# A nanobody against Diphthamide biosynthesis protein 3

Target sequence: MSFYDEIEIEDMIFDADQGILTYPCPCGDKFQIALDDLKDGEEVAVCPSCSLMIKVIFDPEDLEQFEES

Starting nanobody, numbered sequentially along the chain: QVQLVESGGGLVQAGDSLRLSCAASGRISSANAMGWFRQALGKEREFVAVILGSRASTYYTDSVKGRFTISRDNAKNTVYLQMNSLKPEDTAVYYCARAEEIILRRLRELSLYSYWGQGTQVTVSS

Computed backbone of the complex, before any changes:
């Protein structure tokens, strides 16, 4: 088993200042993935403290919701 | 501690325009969602509009699309709701709200918003 969970991008927390998406980790830290990495085809958010991983579920057009206008 | 104060409400005729303002006492960051909700007499408070970040996406309830515009001025820590082509069914108390987290699935939910203004009355007569 390589993923702790699979999380839909719409349920993640968007930090517009840092350009990242986060989700709570059971260790008390957060899974993180940069919006730019999602645009480049990365799907794995990693917790920096415990190295657990989640798969981020999204369609490519969902990323437009996070773009500056 | 964040305080939100709405202003700009009043009595207008159908077809008129009105601009609501929401002044925030604390800095509004791009990590916050700022929204407008409304409550007509005898009804539940309902979502109207939300703006994400300083230049990010806006979302509206269907009944106001094309007529209402949400915007923000970060230098003034102020969010606006421009209401054009007002209808009697727009009559309500309008509330400004702030969410500390942007979660797309929950933007219409009252429970996402931690800070609320006292409200400003908008009355649209026919």
């Amino acid at each position: 088993m390589s993923f702790y969970d699979e999380i839909e991008i719409e349920d993640m927390i968007f930090d517009a200042d840092q350009g990242i998406l986060t989700y709570p980790c059971p260790c008390g830290d957060k899974f993180q993935i940069a919006l730019d990495d999602l645009k480049d085809g990365e799907e794995v958010a990693v917790c920096p403290s415990c190295s657990l991983m989640i798969k981020v579920i999204f369609d490519p057009e969902d990323l437009e919701q996070f773009e500056e206008s | 501690q964040v305080q939100l104060v709405e202003s700009g409400g009043g009595l207008v005729q159908a077809g008129d325009s009105l601009r609501l303002s929401c002044a925030a006492s604390g800095r509004i960051s791009s990590a916050n969602a700022m929204g407008w909700f409304r409550q007509a007499l005898g009804k539940e408070r309902e979502f109207v509009a939300v703006i994400l970040g300083s230049r990010a996406s806006t979302y509206y309830t269907d009944s106001v699309k094309g007529r209402f515009t949400i915007s923000r001025d970060n230098a003034k820590n102020t969010v606006y709701l421009q209401m054009n082509s007002l209808k009697p069914e727009d009559t309500a108390v309008y509330y400004c709200a702030r969410a500390e987290e942007i979660i797309l699935r929950r933007l219409r939910e009252l429970s996402l918003y931690s800070y609320w203004g006292q409200g400003t009355q908008v009355t649209v007569s026919s």

Every structure and binding effect here is a computational prediction, with no experimental measurement behind it.

## CDR3 and the target's acidic patch

Q: Binder Tyr59 grazes target Gln65, Ile103 packs against target Asp11 and Ile13, and Arg105 forms salt bridges with target Glu8, Glu10 and Asp11. Statement: Tyr59Asp, Ile103Leu and Arg105Lys together would impair predicted recognition. True?

A: True, severely. The candidate has no reliable pose, so the starting design remains the incumbent. Lysine may bridge several carboxylates less well than arginine, though any of the three substitutions could be responsible.

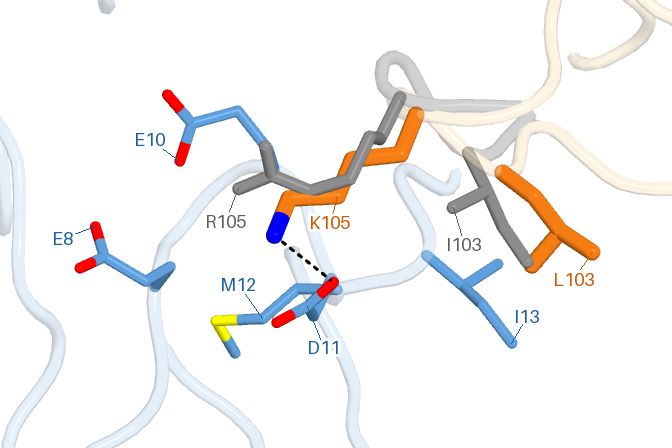
Arg105Lys and Ile103Leu near target Glu8, Glu10, Asp11 and Ile13, with old side chains gray, new ones orange and target residues blue. The close-ups each come from a single predicted structure, whose polar contacts are dashed; the text follows the consensus of the predictions, so the two can differ.

Q: Binder Ile102 packs against target Phe14, and Leu104 against target Glu10, Gln65 and Phe66. They also make backbone hydrogen bonds to Phe14 and Glu10, respectively. State whether Ile102Met with Leu104Asn is predicted to be favourable or unfavourable.

A: Very unfavourable, with no dependable pose. Polar asparagine probably suits the Phe66 surface poorly, and flexible methionine may add to the cost.

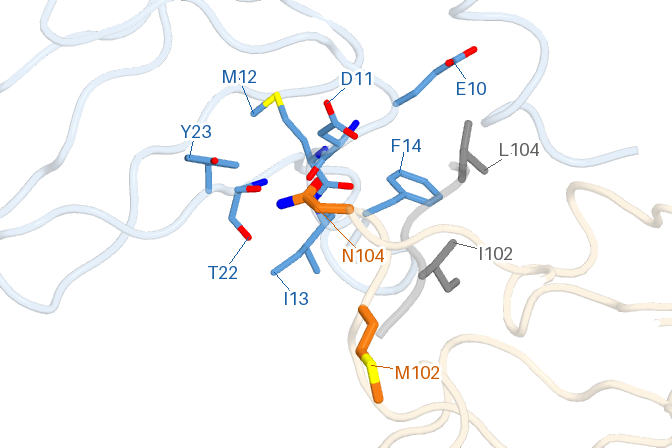
Leu104Asn and Ile102Met overlaid on the incumbent's pose near target Glu10 and Phe14.

## CDR1, CDR2 and the target's tail

Q: Binder Ile28 and Ala33 make no lasting target contact, while Arg55 rests against target Glu68. Good or bad for predicted binding: Ile28Thr, Ala33Pro and Arg55Lys?

A: Good, and this becomes the incumbent. Lys55 lies against target Ser69, Thr28 and Pro33 remain out of contact, and binder Glu101 loses its packing on target Ile13. These contacts do not explain the gain, which belongs to the three substitutions jointly.

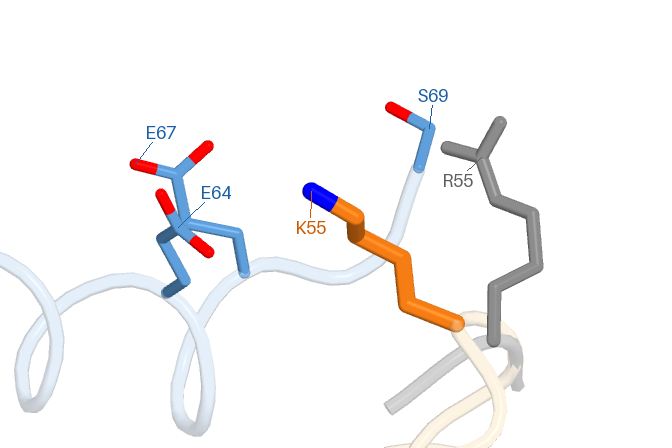
Arg55Lys near target Glu64, Glu67 and Ser69, with the old binder overlaid on the new pose.

Q: Binder Ser54 hydrogen-bonds to the backbone of target Glu68. Statement: Ser54Val would impair predicted recognition. True?

A: Not true; recognition stays about level, and the incumbent is kept. Valine packs against target Glu67 and Glu68, perhaps offsetting the lost hydrogen bond.

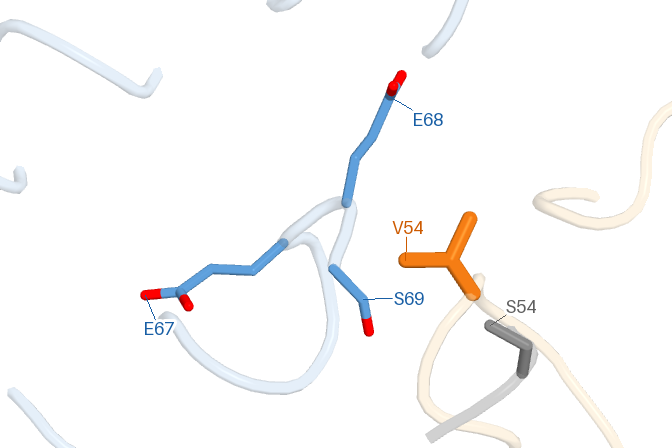
Ser54Val beside target Glu67, Glu68 and Ser69.

## The hydrophobic centre and its flanks

Q: Binder Leu52 has no persistent target contact, and Ile102 both packs against target Phe14 and bonds to its backbone. State whether Leu52Ile with Ile102Val is predicted to be favourable or unfavourable.

A: Unfavourable, so neither is kept. Ile52 brushes target Gln65, and Val102 retains the Phe14 contacts while adding target Phe66. Binder Ser29 and Ser30 gain hydrogen bonds to target Glu68 and Ser69, respectively. The contacts leave the decline unexplained.

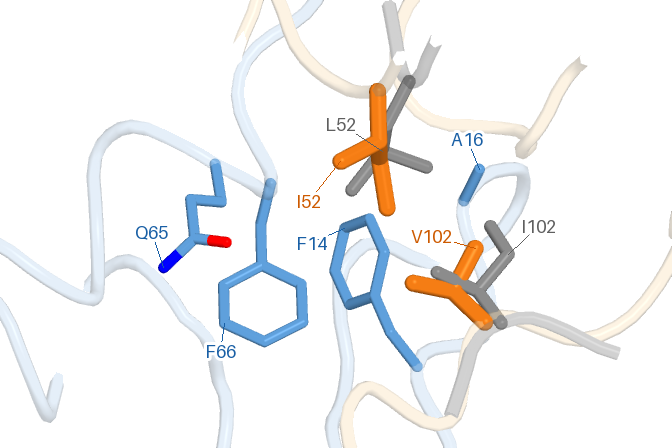
Ile102Val and Leu52Ile with target Phe14, Ala16, Gln65 and Phe66.

Q: Binder Glu101 only skims target Ile13, while Leu104 sits against target Glu10, Gln65 and Phe66. Good or bad for predicted binding: Glu101Ile with Leu104Trp?

A: Very bad. No convincing pose emerges, and the incumbent stands. Tryptophan may be too bulky for the space leucine fills, although its effect is not isolated.

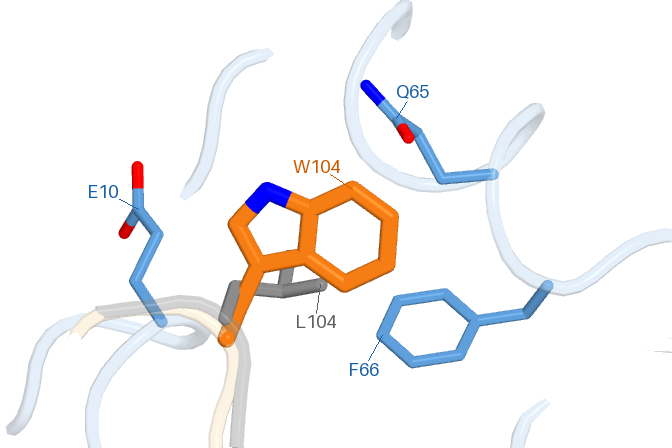
Leu104Trp beside target Glu10, Gln65 and Phe66.

Q: Binder Ser54 bonds to the backbone of target Glu68, and Arg105 forms salt bridges with target Glu8 and Asp11. Statement: Ser54Tyr with Arg105Tyr would impair predicted recognition. True?

A: True, and by a wide margin, leaving no trustworthy pose. Losing the positive charge at 105 is a likely cause, but a large ring at 54 could also interfere.

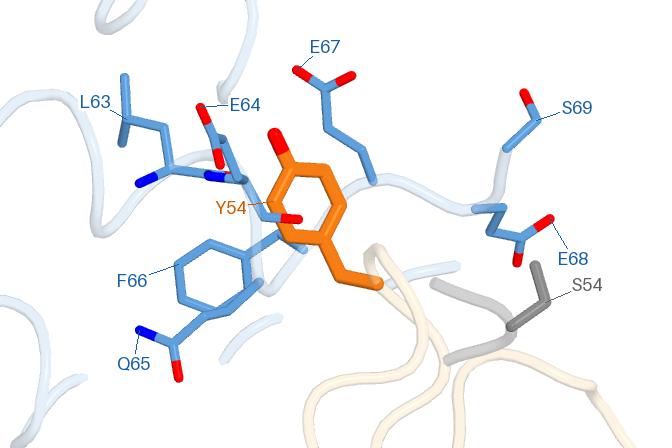
Ser54Tyr overlaid on the incumbent's pose near target Glu67, Glu68 and Ser69.

Q: Binder Leu104 packs against target Glu10, Gln65 and Phe66, and Arg105 pairs with target Glu8 and Asp11. State whether Leu104Ala with Arg105Met is predicted to be favourable or unfavourable.

A: Strongly unfavourable; the candidate cannot be placed with confidence and is dropped. Alanine offers little packing surface and methionine has no charge, so two anchors probably weaken at once.

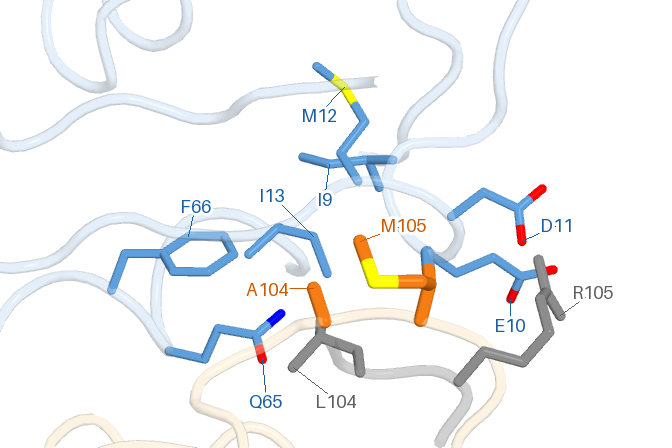
Arg105Met and Leu104Ala near target Glu10, Asp11, Gln65 and Phe66.

## CDR2 and the neighbouring loops

Q: Binder Ser54 hydrogen-bonds to target Glu68's backbone, and Ile103 lies against target Asp11 and Ile13. Good or bad for predicted binding: Ser54Arg with Ile103Val?

A: Good, and both enter the incumbent. Arg54 makes a salt bridge and a backbone hydrogen bond with target Glu67, and packs along Glu67, Glu68 and Ser69. Val103 keeps isoleucine's contacts and adds target Met12, while binder Glu101 regains target Ile13 and Ile102 reaches target Phe66. A long cation plausibly suits the acidic tail, though valine may share the credit.

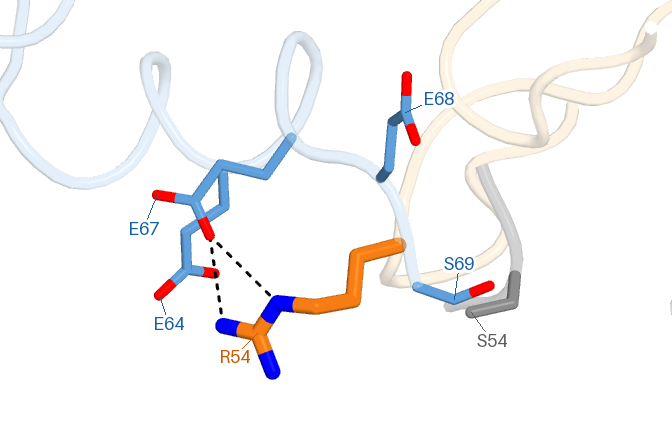
Ser54Arg near target Glu67, Glu68 and Ser69, with the old binder overlaid on the new pose.

Q: Binder Ser29 hydrogen-bonds to target Glu68, Arg54 holds target Glu67 through Ser69, and Ser57 grazes target Gln65. Statement: Ser29Tyr, Arg54Lys and Ser57Lys together would impair predicted recognition. True?

A: True, greatly, so the incumbent stays. Tyr29 bonds to target Asp17, Lys54 merely brushes target Glu68, and Lys57 finds no stable partner. Binder Arg27 loses a salt bridge to Asp17, and Val103 loses target Met12. Adding positive charge is apparently no replacement for arginine's particular hold on the tail.

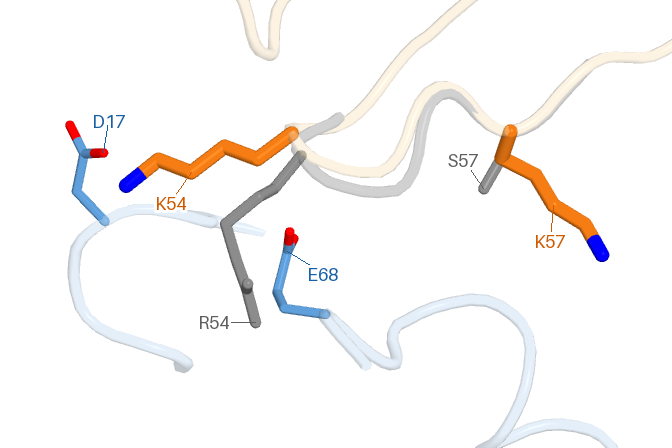
Arg54Lys and Ser57Lys with target Asp17 and Glu68, the old binder overlaid on the new pose.

Q: Binder Ala56 makes no sustained contact with the target. State whether Ala56Gly is predicted to be favourable or unfavourable.

A: Unfavourable, and alanine is retained. Glycine makes no lasting contact either, and binder Val103 slips off target Met12. Glycine may loosen the loop that presents Arg54.

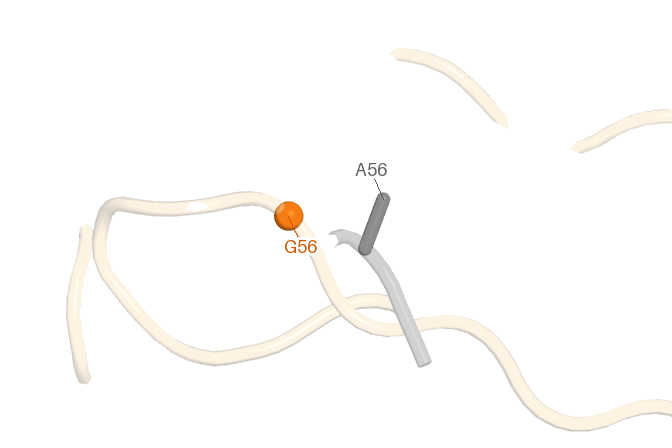
Ala56Gly, with no target residue near enough to be drawn.

## Along the target's Asp11 to Ala16 stretch

Q: Binder Val103 packs against target Asp11, Met12 and Ile13. Good or bad for predicted binding: Val103Leu?

A: Very bad, so valine stays. Leucine touches the same three residues, so contacts alone give no explanation. Valine and the original isoleucine both branch at the beta carbon, which may favour the extended backbone that lets binder residues 102 and 104 bond to the target.

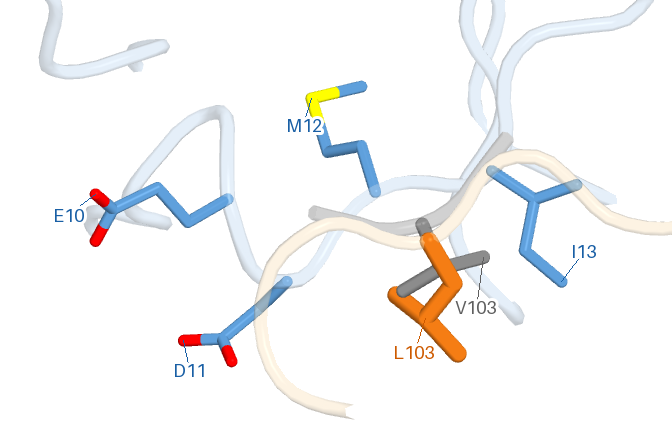
Val103Leu beside target Asp11, Met12 and Ile13.

Q: Binder Ala31 packs against target Glu68, and Arg54 has a salt bridge and a backbone bond with target Glu67. Statement: Ala31Pro with Arg54Lys would impair predicted recognition. True?

A: True, heavily, and both are discarded. Pro31 only skims target Ala16 and Glu68. Lys54 still lies along the tail but makes neither bond to Glu67. Binder Arg27 again loses target Asp17, and Val103 loses target Met12. Both Lys54 candidates lack the Glu67 bonds, suggesting that arginine's geometry matters, though neither tests lysine alone.

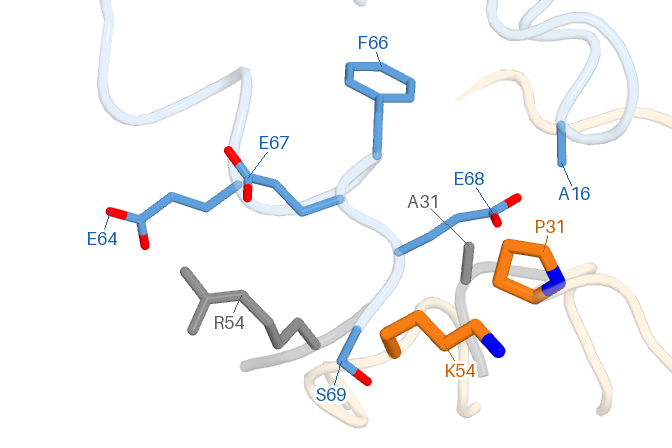
Arg54Lys and Ala31Pro near target Ala16, Glu67, Glu68 and Ser69.

Q: Binder Glu101 packs against target Ile13. State whether Glu101Leu is predicted to be favourable or unfavourable.

A: Favourable, giving a new incumbent. Leucine packs against target Ile13 and Asp15, although binder Val103 loses target Met12. The substitution probably helps by covering Ile13 with a nonpolar side chain and removing a negative charge near Asp15.

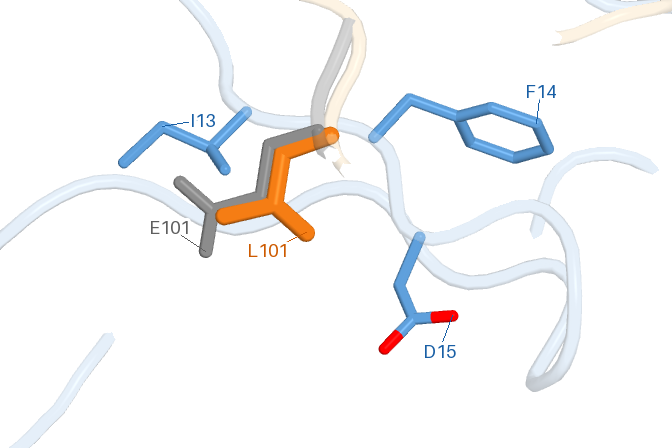
Glu101Leu beside target Ile13, Phe14 and Asp15.

## Where CDR2 and CDR3 meet the target

Q: Binder Leu52 brushes target Gln65, Tyr59 hydrogen-bonds to it, and Leu104 packs against target Glu10, Gln65 and Phe66. Good or bad for predicted binding: Leu52Arg, Tyr59Thr and Leu104Gly?

A: Very bad, with no credible pose, so the incumbent holds. Glycine removes the packing side chain altogether, and threonine may be too short to reach Gln65. The three effects cannot be separated.

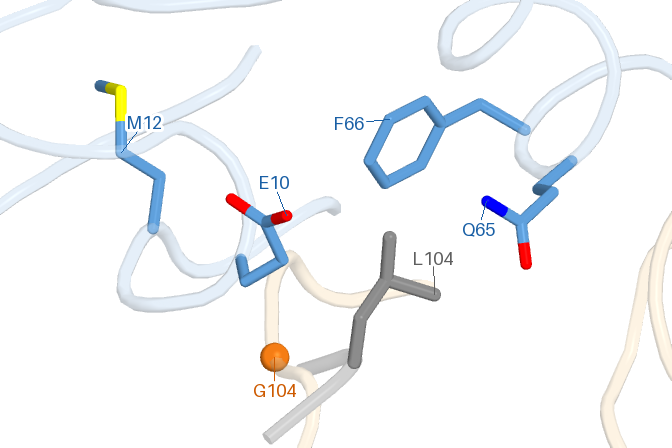
Leu104Gly overlaid on the incumbent's pose near target Glu10, Gln65 and Phe66.

Q: Binder Arg54 pairs with target Glu67, Ser57 grazes target Gln65, and Arg105 pairs with target Glu8 and Asp11. Statement: Arg54His, Ser57His and Arg105His together would impair predicted recognition. True?

A: True, drastically; the candidate has no reliable pose and is rejected. Histidine is shorter than arginine and mostly uncharged at neutral pH, so it probably cannot sustain the salt bridges at either site.

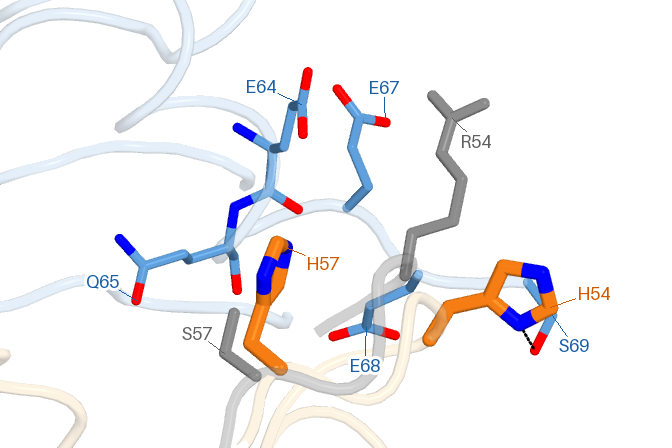
Arg54His and Ser57His near target Gln65, Glu67, Glu68 and Ser69.

## The whole interface

The best design carries Ile28Thr, Ala33Pro, Ser54Arg, Arg55Lys, Glu101Leu and Ile103Val. It has a confidently modelled interface and is predicted to bind far better than the start.

Final sequence: QVQLVESGGGLVQAGDSLRLSCAASGRTSSANPMGWFRQALGKEREFVAVILGRKASTYYTDSVKGRFTISRDNAKNTVYLQMNSLKPEDTAVYYCARAELIVLRRLRELSLYSYWGQGTQVTVSS

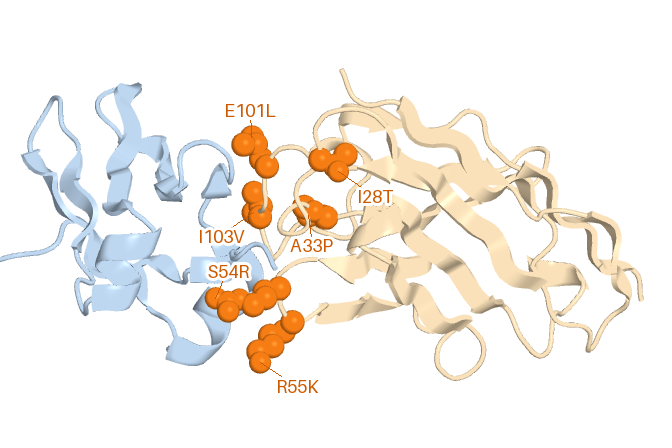
The final complex, with the target pale blue, the binder pale orange and side chains that differ from the start as orange spheres.

The predictions favour a hydrophobic CDR3 stretch that ends in a cation and makes backbone bonds to target Phe14 and Glu10. On the binder, that means leucine at 101 against target Ile13, isoleucine at 102 against Phe14 and Phe66, beta-branched valine or isoleucine at 103, leucine at 104 against Gln65 and Phe66, and arginine at 105 facing Glu8 and Asp11.

The target's acidic tail appears to suit a second arginine, at binder position 54, paired with Glu67. Around it, binder Lys55 packs against target Glu64, Tyr59 bonds to Gln65, Ser29 and Ala31 rest on Glu68, and Ser30 and framework Asn74 bond to Ser69.

The clearest things to avoid are leucine at 103 and glycine at 56, each predicted to hurt on its own. Every candidate that replaces Leu104, Arg105 or Arg54 also fares far worse, though always alongside other substitutions. The predictions favour keeping those three, even when the alternative is as similar as lysine is to arginine.